Biochemist: The target is the archaeal small ribosomal subunit protein eS24.

Target sequence: MNLEILDVRENNLIGRKEVRFRVLHEGRPTPTIESVKKALSAKLSSPLDSTIVVGLWSESGRPVTNGYARIYPSRKEAEFYEPEHTLRLNLPKEERAKALEELKRIRTERKAARRR

Starting minibinder: DELLERKARKLAKALKRFRSSKPSPRSRKTVKRKIRKLNRLREKAERYEEKIKRAKGKDEAAARYYEKKLKRVRRKMVRLMEDLAEAIEKQ

Predicted complex (target, then binder):
């Protein structure tokens, strides 16, 4: 994977790095969050489970995907600061599907409780 | 600027203790909301800093305009840091 770091900023209040990057993927499909997490973690020597990809945005008609990530010292800090939906996007595909189904069940139960 | 860094260091320590104290869900939500707002202001300040860097030596009126904007954002950040410190203390 051809991943370029464009900018790294330190957020010393909460102990995270805020990373802007891009992926050049000529002749290949748009990268997945899972593959990008692995590449970032390897390139920046950061823990995989606290290397959080916030978003990926493909450039129309170009083999370029821009990205933003937040890197925490540990999983505990990532879980504290990150919204649940961002954490879900960063789970492996199988775990993400399971977590989404569980969330749907909880929401259905809450809707039923409110109607009563 | 140096005031902001000093407040940020104090808050970082307080925030570490807050996370360890297992705060109530409502307290966590309030503190996290204020942190998100502070992070957005920090990003805004960084954008103004970049604009000042580009304008300096080329368009001094623009540079002064952005410096004014940056000062206003930094004041908002100080107030929000004080709000955050109070929210942490009350929990």
């Amino acid at each position: 994977m051809n991943l370029e770091i464009l900018d790294v900023r330190e957020n010393n209040l909460i102990g995270r790095k805020e990373v802007r990057f891009r992926v050049l993927h000529e002749g290949r499909p748009t990268p997945t969050i899972e593959s990008v997490k692995k590449a970032l973690s390897a390139k920046l020597s950061s823990p995989l489970d606290s290397t959080i990809v916030v978003g990926l945005w493909s450039e129309s008609g170009r083999p370029v995907t821009n990205g933003y990530a937040r890197i925490y010292p540990s999983r505990k800090e990532a879980e504290f600061y990150e919204p649940e939906h961002t954490l879900r996007l960063n789970l492996p595909k199988e775990e993400r599907a399971k977590a989404l189904e569980e969330l749907k069940r909880i929401r259905t139960e809450r809707k039923a409780a409110r109607r009563r | 600027d140096e005031l902001l860094e000093r407040k940020a260091r104090k808050l970082a320590k307080a925030l570490k203790r807050f996370r360890s104290s297992k705060p109530s869900p409502r307290s966590r939500k309030t503190v996290k909301r204020k942190i998100r707002k502070l992070n957005r202001l920090r990003e805004k300040a960084e954008r103004y800093e970049e604009k000042i860097k580009r304008a300096k030596g080329k368009d001094e009126a623009a540079a002064r305009y952005y410096e004014k904007k940056l000062k206003r954002v930094r004041r908002k950040m100080v107030r929000l840091m004080e709000d955050l410190a109070e929210a942490i203390e009350k929990q």

Structural biologist: Every structure and binding outcome here is a computer prediction rather than a measurement.

Biochemist: What does E46K do in the binder's second helix?

Structural biologist: E46 lies against target R9 and forms a salt bridge with it. The variant ranks about the same, so the starting design remains the running best. Lysine pairs with target D7 but puts a positive charge beside R9, which now pairs with binder E43. The gains and costs may cancel.

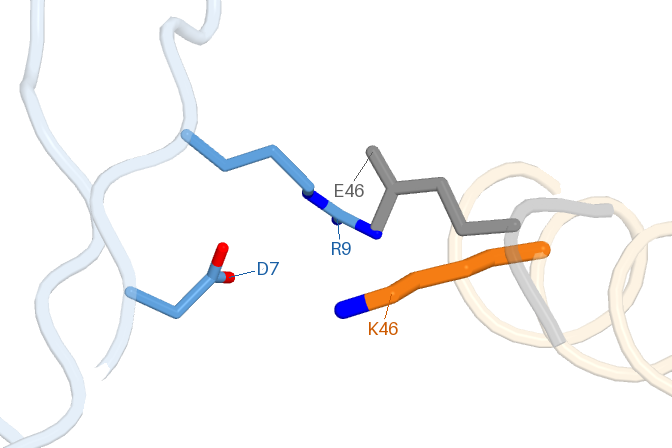
E46K with target D7 and R9, showing the old side chain in gray, the new one in orange and target residues in blue. These views use one predicted model apiece and draw its polar contacts as dashes; the text goes by what most predictions agree on, which may be fewer bonds.

Biochemist: What about a neutral residue there, E46N?

Structural biologist: This gives up the same salt bridge to target R9. It is predicted to bind better and becomes the running best. Asparagine still rests against R9 and hydrogen-bonds to it, while binder E5 gains a hydrogen bond to target N12. A compact amide may suit this spot better than a longer side chain of either charge.

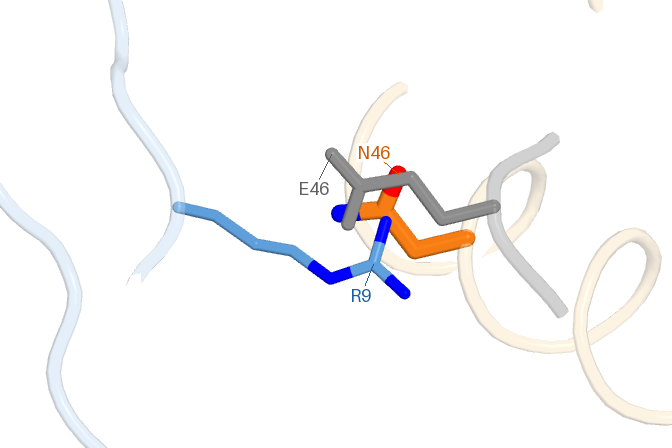
E46N beside target R9.

Biochemist: With N46 in place, how does N39A fare?

Structural biologist: N39, also in helix 2, hydrogen-bonds to target N11. The mutation is expected to hurt and is dropped. Alanine only grazes target R16, and contacts from binder E5 to target N12 and binder L38 to target L13 disappear. The likely cost is the hydrogen bond, which a methyl group cannot make.

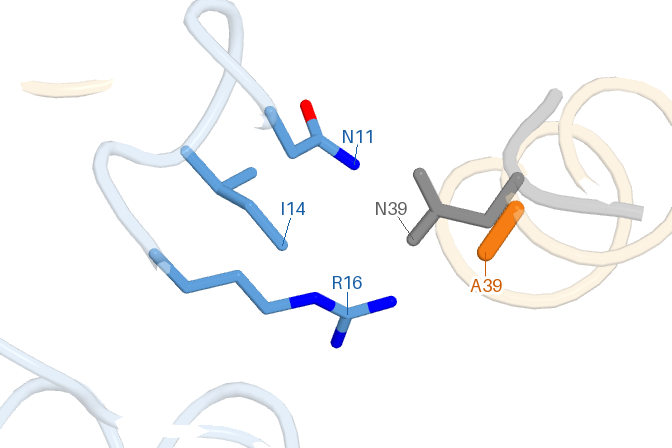
N39A with target N11, I14 and R16.

Biochemist: What happens with A12F, F18M, R19Y and N46Q together?

Structural biologist: In helix 1, A12 touches target L13, F18 touches target F80, and R19 meets target E77, F80 and Y81. N46 bonds to target R9. This variant ranks far lower and is set aside. All four replacements make contacts, but F12 sits against target I14, and binder L11 and L15 lose target L13. The larger ring may displace the helix, though no single mutation can be blamed.

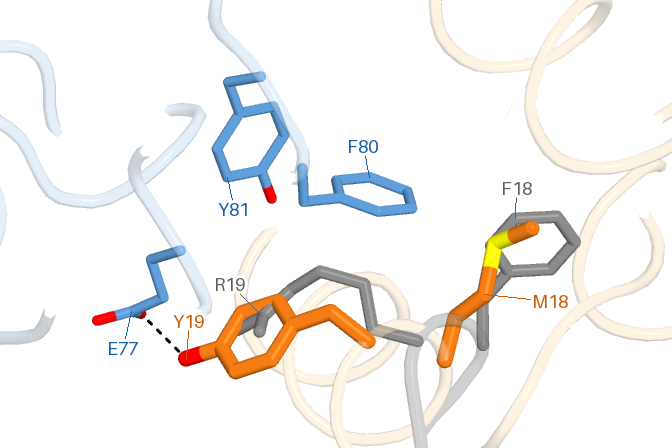
R19Y and F18M with target E77, F80 and Y81.

Biochemist: And the combination of L4I, R19D, E50T and K53E?

Structural biologist: R19 has a salt bridge to target E77, a hydrogen bond to Y81 and contact with F80. E50, in helix 2, pairs with target R9, while L4 and K53 have no lasting partners. The set is computed to be favorable and becomes the running best. Of the new residues, only T50 even brushes the target, at R9. However, binder I35 gains target L13, binder R36 bonds to the backbone of target Y81, and binder N39 meets target R16. Helix 2 may settle in better, but this variant alone cannot assign credit.

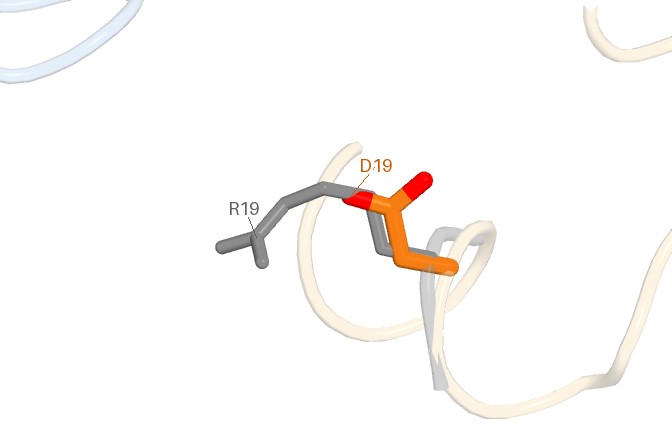
R19D, with the old binder laid onto the new pose.

Biochemist: Carrying those four forward, what does R42A do?

Structural biologist: From helix 2, R42 forms a salt bridge with target E18, hydrogen-bonds to the backbone of target E10 and lies against N11. Alanine is predicted to impair binding severely, so arginine stays. The binder can no longer be placed reliably, which suggests that this long, charged side chain is an anchor.

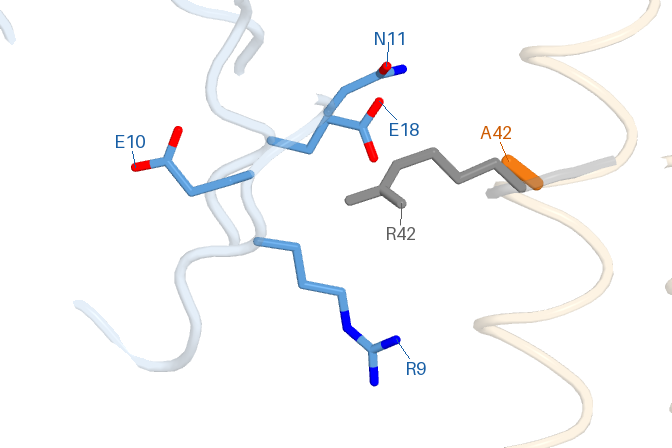
R42A with target R9, E10, N11 and E18.

Biochemist: How about R9N, R36K, N39D and R42Q?

Structural biologist: The binder's own R9 touches target N12, and R36 bonds to the backbone of target Y81 and E82. N39 meets target N11 and R16, and R42 holds target E10, N11 and E18. The variant ranks far below the running best and is discarded. Its position is too uncertain for contacts to be read. Losing R42 could be enough, given the alanine result, but the other mutations may contribute.

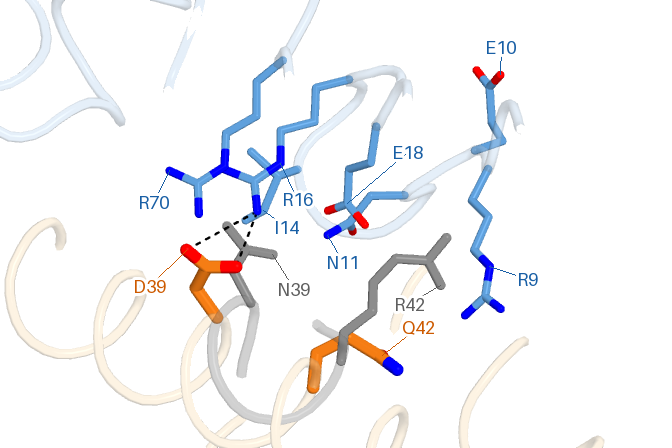
N39D and R42Q with target R9, E10, N11, I14, R16, E18 and R70.

Biochemist: What comes of K32R in helix 2?

Structural biologist: K32 rests on target F80 and hydrogen-bonds to its backbone. Arginine is expected to help, and the running best now carries it. Both contacts persist, and binder R36 adds its own bond to that backbone. The broader guanidinium group, with more hydrogen-bond donors, may fit this stretch of backbone better.

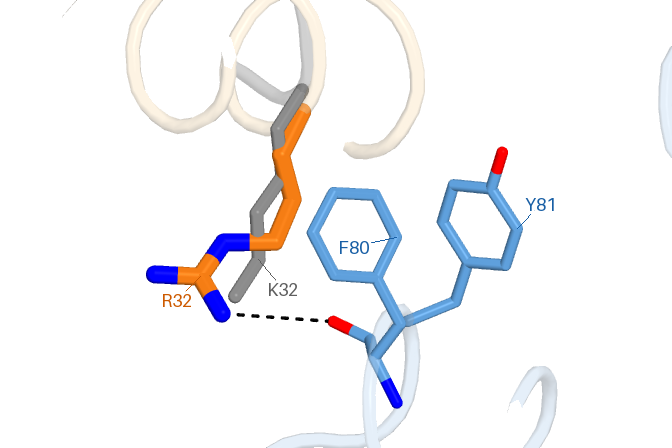
K32R with target F80 and Y81.

Biochemist: What if D19R restores the original residue in helix 1?

Structural biologist: D19 has no regular partner on the target. The reversal ranks lower, so aspartate is kept. Arginine recovers its contacts with target E77, F80 and Y81, but binder I35 loses target L13, and binder R36 loses its bonds to the backbone of target F80 and Y81. R19 seems to compete with helix 2, which suggests that its removal contributes to the earlier four-mutation gain.

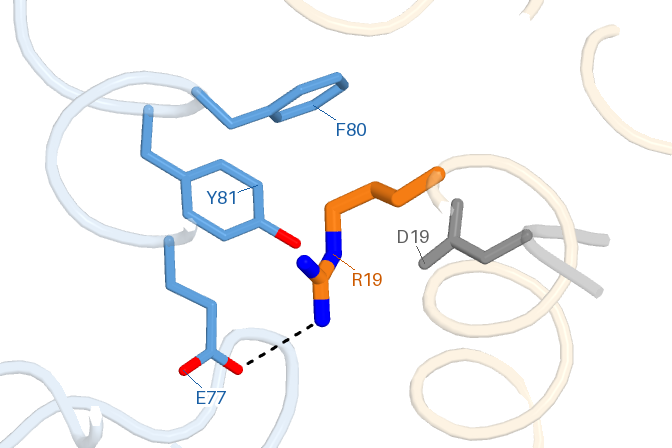
D19R with target E77, F80 and Y81.

Biochemist: How does shortening a side chain with E43D turn out?

Structural biologist: E43, in helix 2, forms salt bridges with target R16 and R70 and hydrogen-bonds to target Y68, although the target's acidic E18 is close. The variant is predicted to bind worse and is not kept. Aspartate retains R70 and the unfavorable neighbor E18, but loses R16 and Y68. Glutamate's extra methylene probably provides the reach for all three partners.

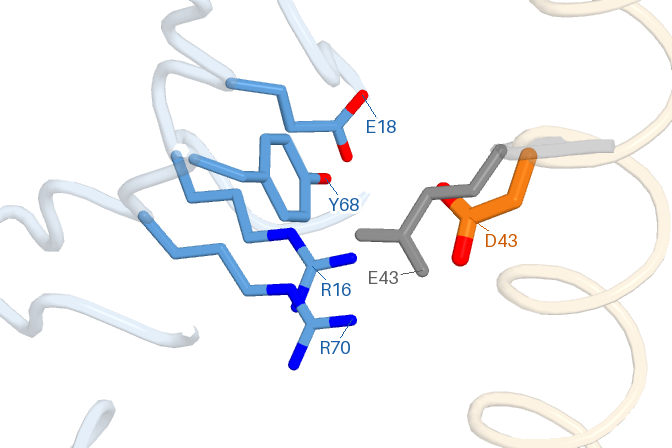
E43D with target R16, E18, Y68 and R70.

Biochemist: What about E5K, N39D, E43S and N46G at once?

Structural biologist: E5 bonds to target N12, N39 to target N11, and N46 to target R9 and E18, while E43 has the partners just described. Together the mutations are computed to be highly unfavorable, and none is retained. No dependable bound arrangement emerges. Disrupting so many polar contacts is a plausible cause, and glycine may also loosen the helix, but the effects cannot be separated.

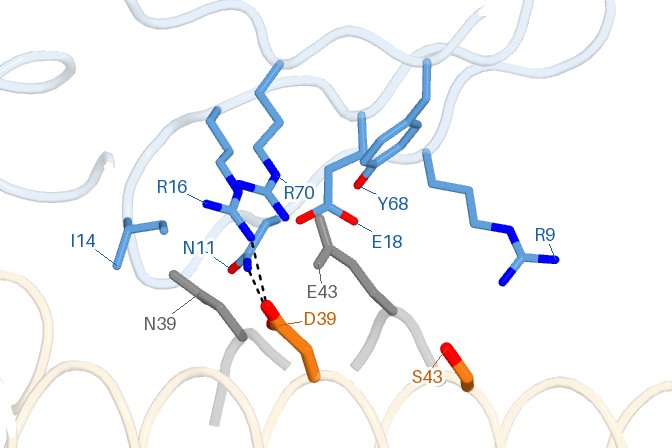
N39D and E43S with target R9, N11, I14, R16, E18, Y68 and R70.

Biochemist: And L15I, R28L, N39D and D59N?

Structural biologist: L15 skims target L13, I14 and Y81, R28 leans on target F80, and N39 meets target N11 and R16. D59 sits in a loop without a stable target contact. This variant ranks much lower, leaving the running best unchanged. I15 touches target L13 and L28 keeps F80. D39 trades the N11 hydrogen bond for a salt bridge to R16, but lies near target E18. Repulsion there may matter, though N39D is not isolated.

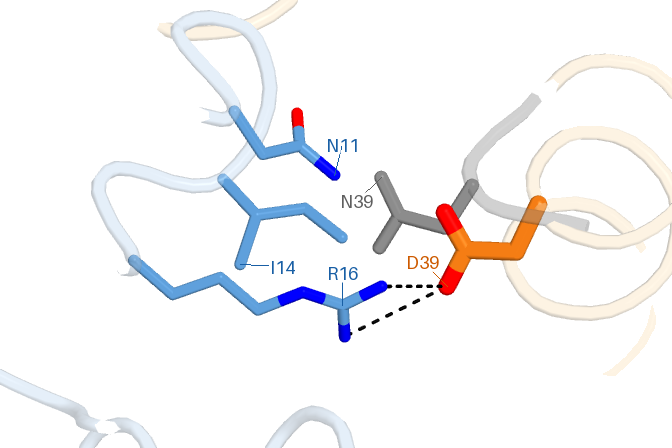
N39D with target N11, I14 and R16.

Biochemist: What does I35T do by itself?

Structural biologist: I35 extends from helix 2 to target L13 and Y81. Threonine is predicted to impair binding, so isoleucine stays. It keeps Y81 but loses L13, although binder L15 and L38 now reach that leucine. A smaller, more polar side chain probably fills this hydrophobic patch less well.

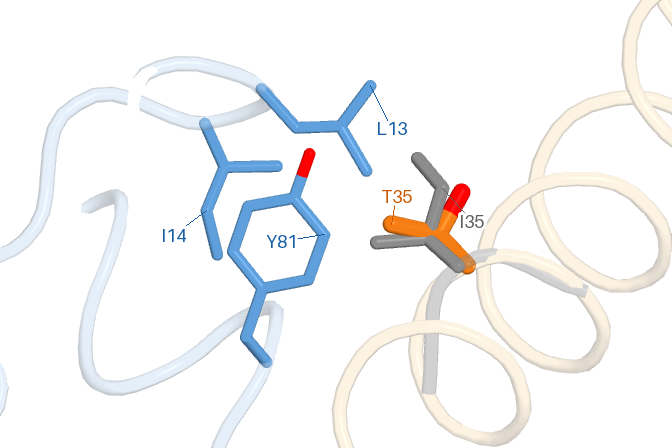
I35T with target L13, I14 and Y81.

Biochemist: How do A12S, L15I, N39D and L80R fare together?

Structural biologist: A12 touches target L13, L15 lightly meets the same patch, and N39 contacts target N11 and R16. L80, in helix 3, has no persistent target partner. The set is expected to hurt badly and is rejected. Yet S12 bonds to the backbone of target L13, I15 contacts target L13, F80 and Y81, and D39 keeps N11 while pairing with R16. Possible costs are D39's closeness to target E18 and binder R36 losing two backbone bonds. Every variant containing N39D ranks far lower, but always with other mutations present.

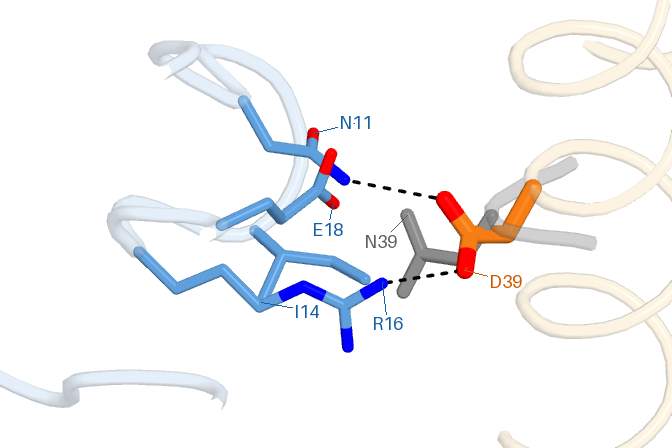
N39D with target N11, I14, R16 and E18.

Biochemist: What about K22G, in the loop after helix 1?

Structural biologist: K22 makes no sustained contact with the target. Predicted binding is essentially unchanged, and the running best keeps lysine. Glycine makes no such contact either, so this side chain appears to matter little to the interface.

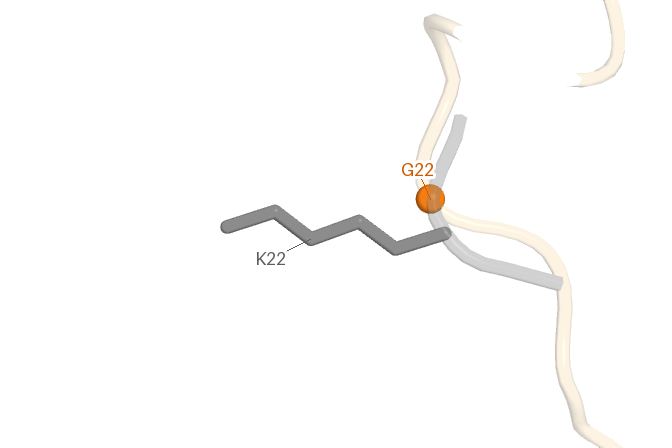
K22G in the binder.

Biochemist: And L3A, near the start of helix 1?

Structural biologist: L3 also lacks a steady partner on the target. The variant ranks about level with the running best and is not adopted. Alanine gains no contact, as would be expected of a position outside the binding surface.

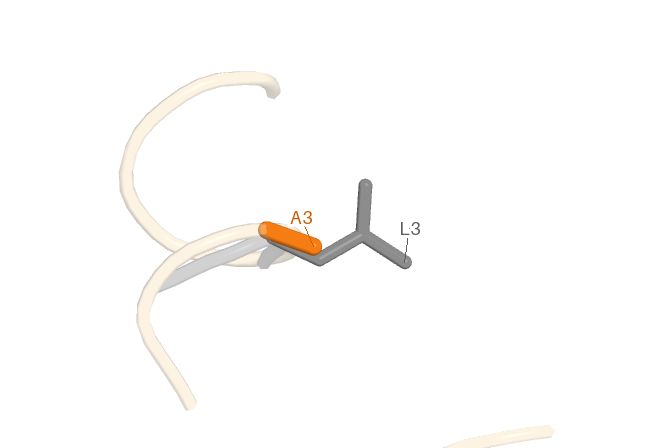
L3A in the binder.

Biochemist: What happens with R32M?

Structural biologist: R32 lies against target F80 and bonds to its backbone. Methionine is predicted to bind far worse, so arginine remains. It touches target F80 and Y81 but cannot donate that hydrogen bond, and binder R36 loses its bonds to the backbone of target F80, Y81 and E82. Since lysine and arginine both make the bond, this position seems to need a positively charged donor as well as packing.

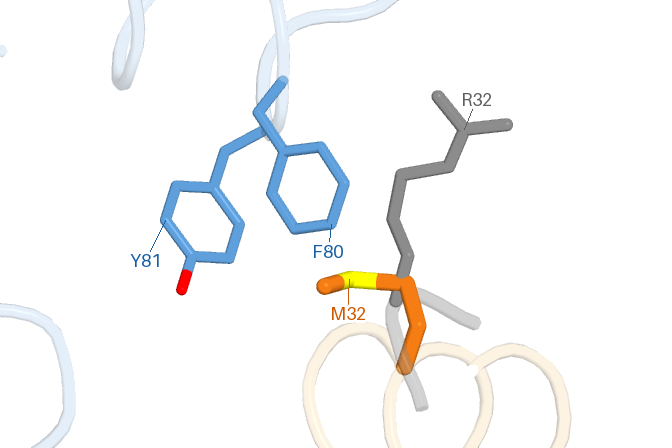
R32M with target F80 and Y81.

Biochemist: Which design is best overall?

Structural biologist: It is the one carrying L4I, R19D, K32R, E46N, E50T and K53E. It ranks far higher than the start, and its interface is predicted with confidence.

Its sequence is: DELIERKARKLAKALKRFDSSKPSPRSRKTVRRKIRKLNRLREKANRYETKIERAKGKDEAAARYYEKKLKRVRRKMVRLMEDLAEAIEKQ

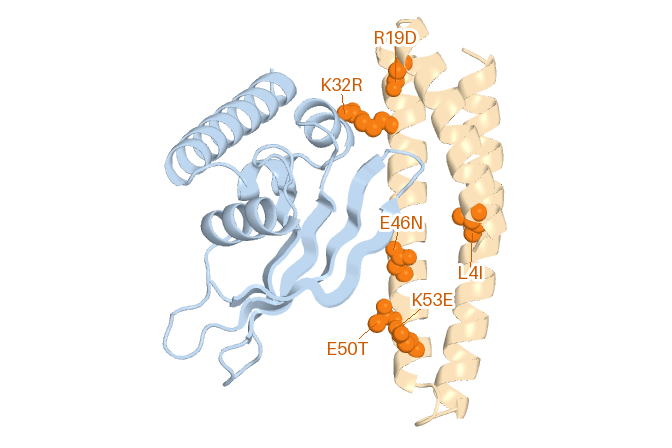
The whole final complex, with the target in pale blue, the binder in pale orange and side chains that differ from the start as orange spheres.

Biochemist: So what does this target want from a binder?

Structural biologist: The predictions favor an interface carried mainly by helix 2. At one end, binder R32 and R36 donate hydrogen bonds to the target backbone from F80 to E82. Hydrophobic I35 covers target L13 and Y81, and binder L11 and A12 also meet L13 from helix 1.

Farther along, they favor closely matched polar side chains: neutral N39 for target N11, R42 for target E18 and the E10 backbone, full-length E43 for target R16, Y68 and R70, and compact N46 for target R9 and E18.

They disfavor removing R42, putting methionine at binder position 32, shortening E43, or replacing I35 with threonine or N39 with alanine. Aspartate at binder position 39 is suspect, though never tested alone. They also prefer aspartate to arginine at binder position 19, despite arginine's extra contacts, so a new contact is best avoided when it comes at the expense of those made by helix 2.